Q: The target is a DUF952 domain-containing protein from Pseudomonadota: MSKIVFKIVTVREWSKATIDGVYSGSADDRRDGFIHLSAQHQLPGTLEKHFKDKGDLVLIAFEASTLGPELKWEQSRGGDLFPHLYGNLSVSEAMWQRHLQNDENGIPRIEEEWFVC

The starting nanobody is: EVQLVESGGGLVQAGGSLRLSCAASGSISNSLIMRWYRQAPGKQRELVASILIGDITDYVDSVKGRFTISRDNAENTLYLQMNSLKPEDTAVYYCWDQRDSPVPRSYWGQGTQVTVSS

Predicted complex (target, then binder):
């Protein structure tokens, strides 16, 4: 299981979370009953499928061990296990955050050097 | 580590104007969120204004129309233009910055005093 999990949010959502101290999830997360997270290898697919041509996005990293037993790895489409958090993300536990800029195809770009410990 | 230094405070009569500056020791072009807070004697520190990456601004209701937050990335400086000042604006004003950074930290300045006399 990945040691680090990630959330993609808008900068406006993250600003509100920094005031509240917690991030409670997107509209989709609240509808589904858990916060959708990604492992590193799942980010390219998630960005292309769900975040193409979206502006002002932030990638937030969390250490999986700090999220506790409410973090569950559950099968989703294609049989891959995705991290689902049945709770809130604490802003103080974020490891880092990165503003995402889109590439020439409108897909938010991630950089390999962000994922080196 | 980022250092933030506020300046531009002082004593001003009601109805007057001040412009606060917050000089950062490094580039602010990657700051996700920058803010001004203030703390009056005997009160908790309160949010005044935010500027987000992409220059989206937000204000507490008591300062809307009177205060303007802005930033100059070339000068690594955040500003607060304060017009139509009232005695209730008297406070220490603090700059706050959250970086796009491999270390998840927010940074505070040491504050600048604004005193508005009636």

A: All structures and changes in binding described here are predictions, not measurements.

Q: Numbering sequentially along each chain, what does the binder mutation D100G in CDR3 do?

A: Predicted binding is essentially unchanged, so the starting design remains the reference. D100 forms a salt bridge with target R98, whereas glycine makes no lasting contact. Binder Q98 and P102 gain hydrogen bonds to target Q97, which may offset the loss.

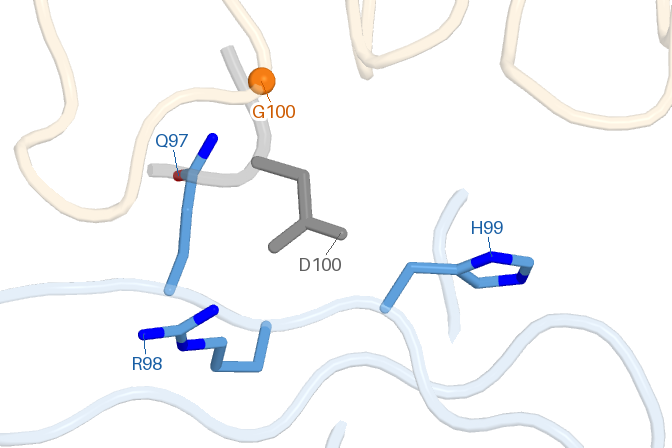
D100G beside target Q97, R98 and H99, with the old side chain gray, the new residue orange and the target blue. Each close-up shows one of several predicted models, with close polar atoms joined by dashes; a bond that most other predictions lack is treated as absent in the text.

Q: What about D100S?

A: This mutant comes out ahead in the prediction and becomes the reference. Serine trades the salt bridge for a hydrogen bond to the backbone of target H99, while binder P102 settles against target R98. A small hydroxyl side chain seems to suit this spot better than a charge.

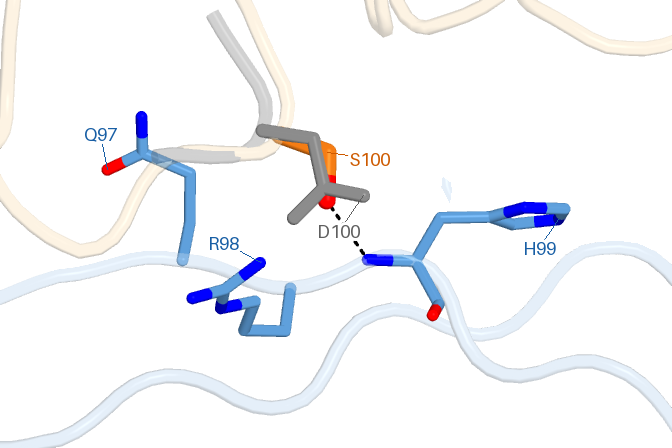
D100S with target Q97, R98 and H99.

Q: And L32A, in CDR1?

A: Predicted binding is greatly reduced. L32 lies against target V58, Q97 and H99, and with alanine the binder cannot be placed reliably. A methyl group is probably too short to cover that patch.

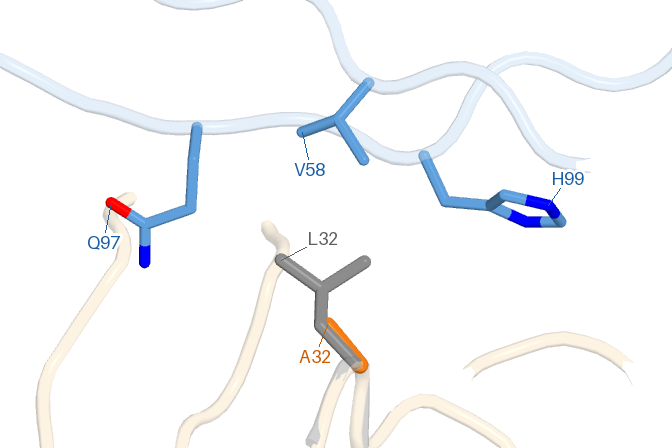
L32A overlaid on the earlier pose, near target V58, Q97 and H99.

Q: How do L32I and R105K fare together?

A: The mutant is more likely to bind, by the model, and both mutations are carried forward. Isoleucine keeps leucine's partners and also reaches target V11, while binder Q98 gains contact with target Q97. Binder residue 105 only grazes that glutamine, as arginine or lysine. The added packing may help, but this pair cannot show which mutation is responsible.

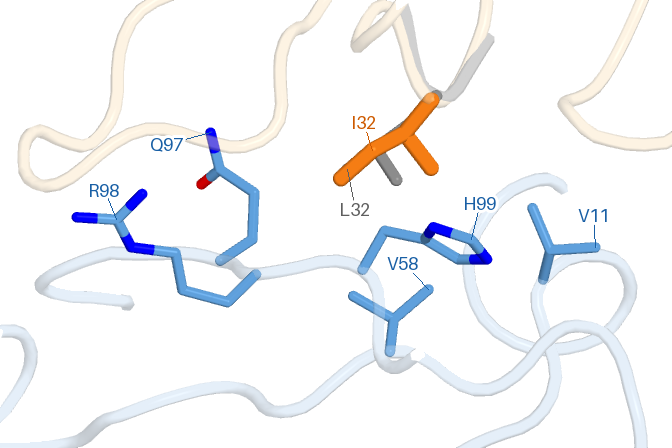
L32I among target V11, V58, Q97, R98 and H99.

Q: What happens with I53N in CDR2 plus S101Y in CDR3?

A: The pair falls far behind in the prediction. I53 rests on target V11 and H99; asparagine hydrogen-bonds to the histidine but leaves the hydrophobic valine. Y101 lies against target W96 and R98, replacing serine's backbone hydrogen bond with target Q97. Despite some new contacts elsewhere, the bonds from binder Q98 to target W14 and from binder R99 to target Q97 also disappear. Either mutation, or both, could be responsible.

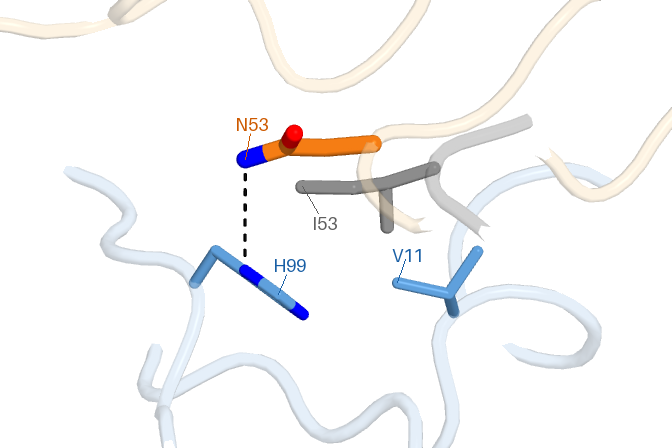
I53N beside target V11 and H99.

Q: What does S100Y do?

A: It sharply reduces predicted binding. Tyrosine loses serine's bond to the target H99 backbone and only brushes target W14 and Q97. Binder Q98 and R99 lose their hydrogen bonds too, suggesting that the bulky ring displaces this stretch of CDR3.

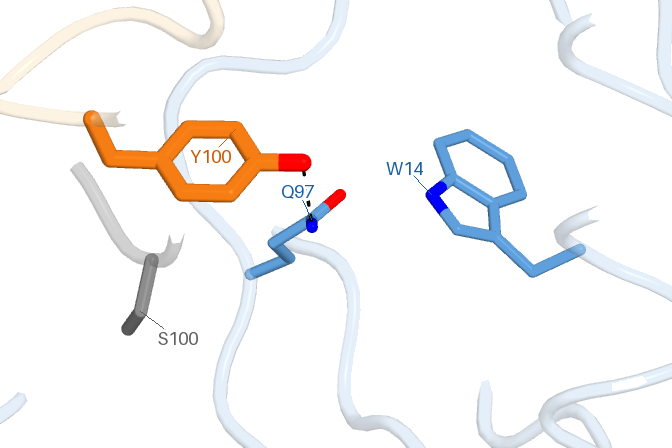
S100Y near target W14 and Q97, with the old binder overlaid on the new pose.

Q: And I32L combined with S100N?

A: By the model, this mutant is much less likely to bind. Residue 32 loses contact with target H99, while N100 keeps the bond to that residue's backbone and leans on target R98 and H99. Binder P104 gains some packing, but binder I33 and Q98 lose their hold on target W14, and S101 its backbone bond with target Q97. Those wider losses may be the cost, though neither mutation can be singled out.

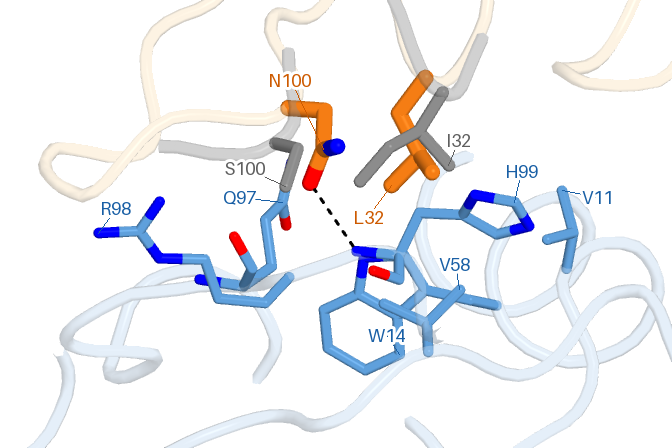
I32L and S100N with target V11, W14, V58, Q97, R98 and H99.

Q: What about R35K, in CDR1?

A: Predicted binding drops steeply. On the target's helix, R35 hydrogen-bonds to T18 and to both the side chain and backbone of S15, and it rests against I19. Lysine retains only the T18 bond. Positive charge alone appears insufficient, probably because arginine's broad guanidinium group can bridge partners that lysine's amine cannot.

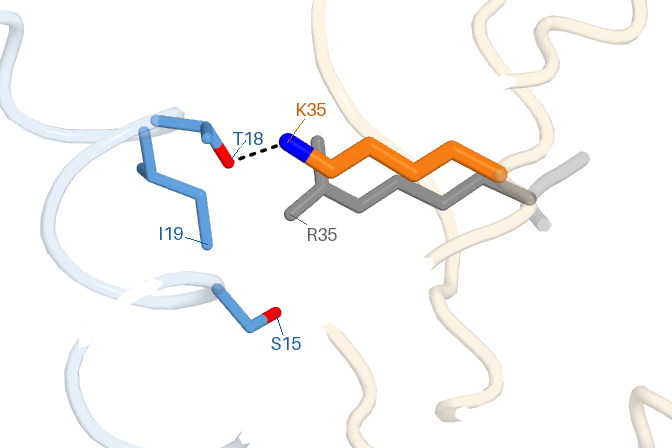
R35K facing target S15, T18 and I19.

Q: How does P104N in CDR3 compare?

A: Predicted binding is improved, making this the new reference. Proline simply touches target M95. Asparagine contacts target A94 and M95, hydrogen-bonds to the backbones of target V91 and A94, and pairs its own backbone with that of M95. Binder V103 also gains a backbone bond to target Q97. Unlike proline, asparagine offers both a backbone NH and a side-chain amide, which plausibly lets the loop fasten along the target's strand.

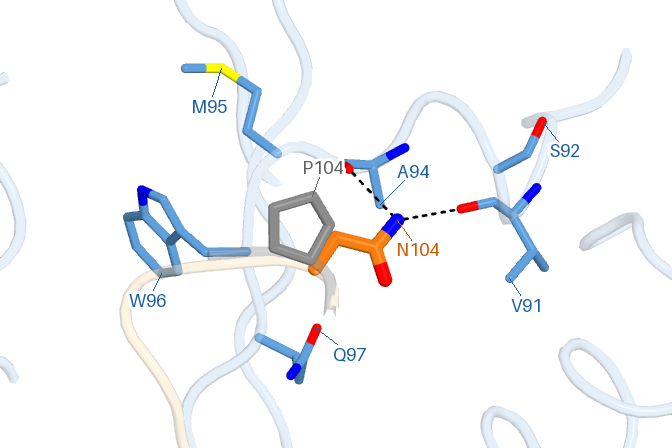
P104N with target V91, S92 and A94 through Q97.

Q: On that reference, what does S100N do alone?

A: It comes out behind in the prediction, so serine stays. Both residues touch target R98 and bond to the target H99 backbone, but the mutant loses the bond from binder V103 to target Q97. Even modest extra bulk at position 100 may disturb the rest of the loop.

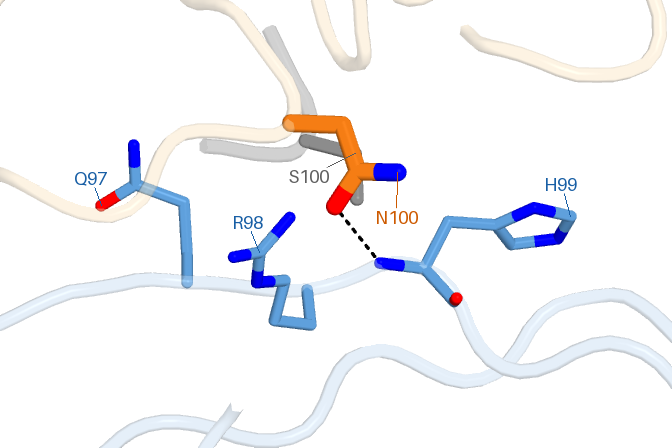
S100N beside target Q97, R98 and H99.

Q: And R35T?

A: The model makes this mutant far less likely to bind and finds no dependable placement for it. Threonine is presumably too short to replace arginine's links to target S15, T18 and I19.

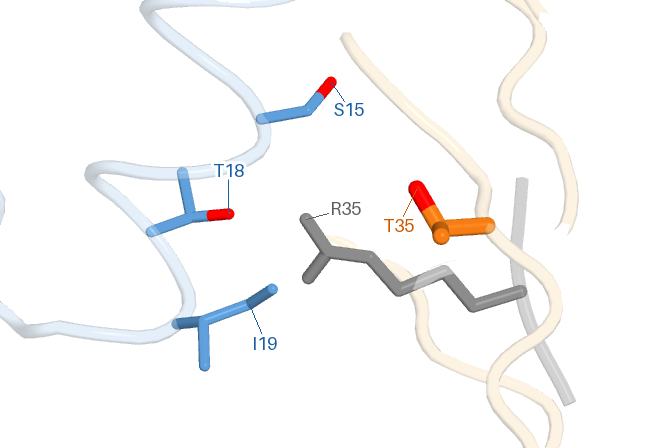
R35T with target S15, T18 and I19.

Q: What is the effect of S101P?

A: Predicted binding is greatly reduced. Proline contacts target A94, W96 and Q97 but loses serine's backbone pairing with Q97. The binder shifts, with I32 moving from target V58 onto the helix and R35 losing its bond to the target S15 backbone. Proline's rigid ring and missing NH probably conflict with the loop's fit.

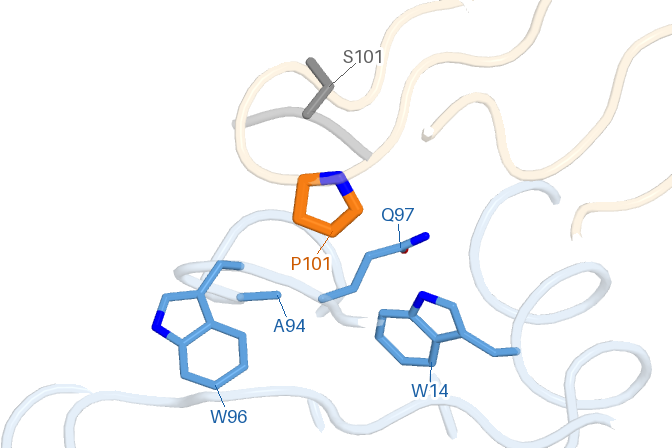
S101P near target W14, A94, W96 and Q97, with the old binder overlaid on the new pose.

Q: What about I32L by itself?

A: It comes out about level in the prediction, and the reference keeps isoleucine. In this background I32 touches target V58 and Q97; leucine touches both and adds target H99. Either hydrophobic side chain seems adequate, which cautions against crediting the earlier gain to L32I alone.

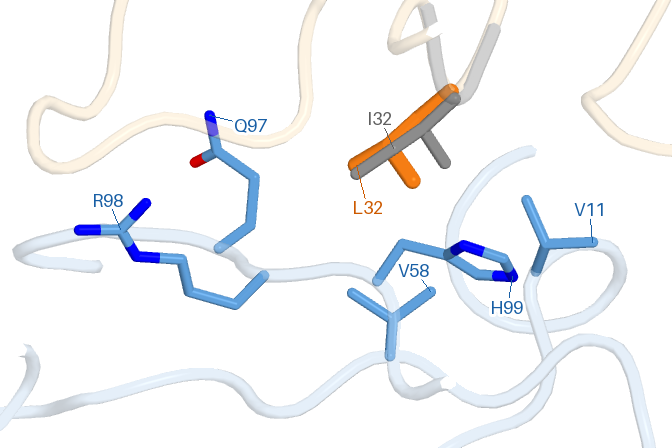
I32L among target V11, V58, Q97, R98 and H99.

Q: How does N104F fare?

A: This mutant is less likely to bind, by the model. Phenylalanine keeps the backbone pairing with target M95 and spreads over target W14, V91, A94, M95 and Q97. However, asparagine's bonds to the V91 and A94 backbones vanish, as does the bond from binder V103 to target Q97. Broader packing apparently cannot repay those polar contacts.

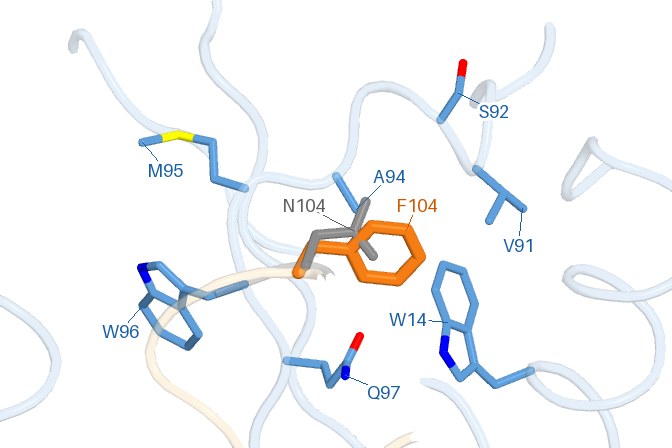
N104F with target W14, V91, S92 and A94 through Q97.

Q: And S101T?

A: Predicted binding is reduced. Threonine preserves the backbone bond with target Q97, but neighbouring binder P102 comes away from target R98. The branched side chain may alter the loop's local shape.

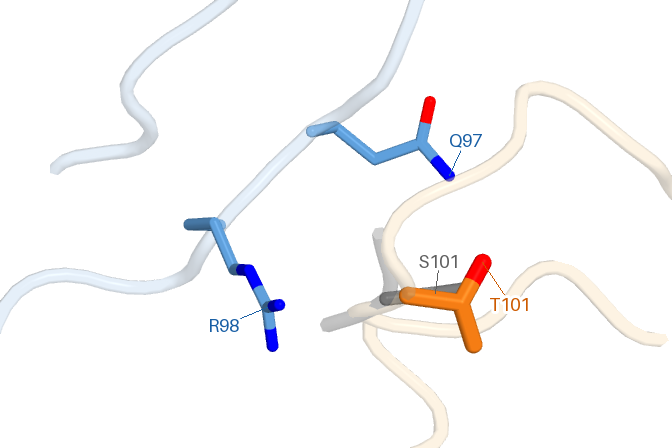
S101T beside target Q97 and R98.

Q: What does Q98T do in the binder's CDR3?

A: It leaves predicted binding about the same, and glutamine is retained. Q98 hydrogen-bonds to target W14 and lies against target Q97, whereas threonine only skims the latter. The contacts do not explain why that loss is tolerated.

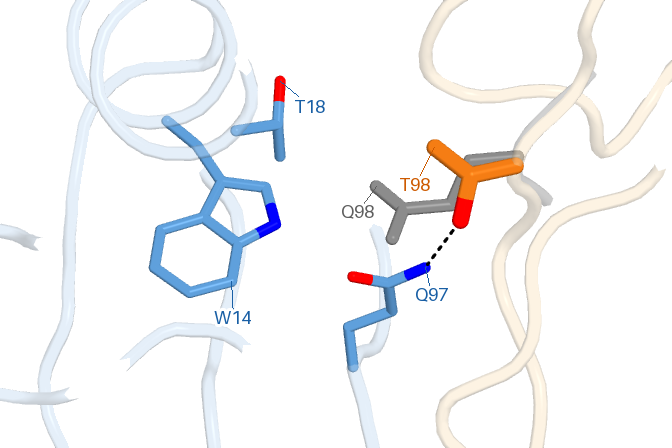
Q98T near target W14, T18 and Q97.

Q: What about R35F together with S101R?

A: This mutant lands far behind in the prediction, with no trustworthy bound arrangement. Phenylalanine cannot make arginine's hydrogen bonds to target S15 and T18, and a long side chain at 101 might upset the backbone pairing with target Q97. Their effects cannot be separated here.

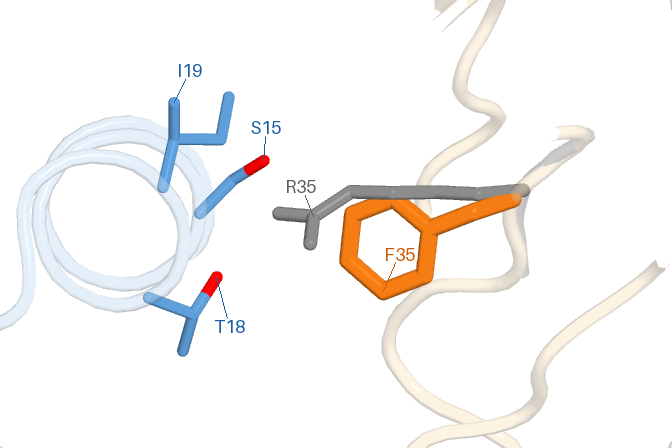
R35F overlaid on the earlier pose, facing target S15, T18 and I19.

Q: Which design is best overall?

A: The one carrying L32I, D100S, P104N and R105K. By the model it is far more likely to bind than the starting nanobody, and its interface is predicted with confidence. Its sequence is: EVQLVESGGGLVQAGGSLRLSCAASGSISNSIIMRWYRQAPGKQRELVASILIGDITDYVDSVKGRFTISRDNAENTLYLQMNSLKPEDTAVYYCWDQRSSPVNKSYWGQGTQVTVSS

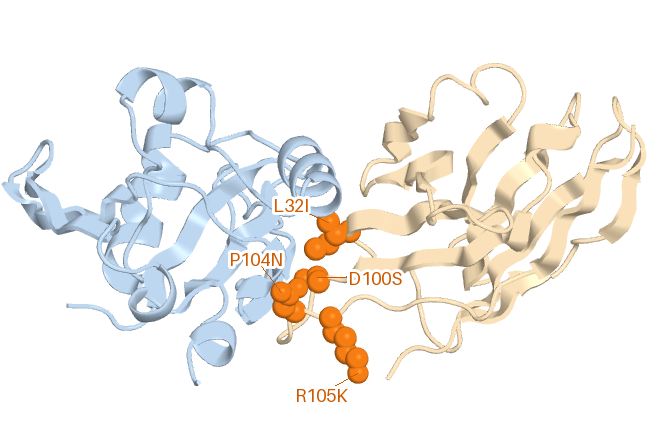
The whole final complex, with the target pale blue, the binder pale orange and side chains that differ from the start as orange spheres.

Q: What does this target want from a binder?

A: The predictions favor arginine at binder position 35, bonding to S15 and T18 on the target's helix, and isoleucine or leucine at 32, covering target V58 and Q97. Binder I33, L52 and I53 add hydrophobic packing around target V11, W14 and S15, though no mutant isolates their contributions.

Along the target's strand from M95 to H99, they favor a CDR3 held by hydrogen bonds involving backbone atoms. That means serine at 100, serine at 101, and asparagine at 104 reaching the backbones of target V91 and A94. Binder position 98 accepts glutamine or threonine, and the role of K105 is unresolved.

The predictions argue against replacing R35, even with lysine, or shrinking residue 32 to alanine. They also disfavor bulk at 100, branching or proline at 101, and exchanging the hydrogen bonds of N104 for aromatic packing.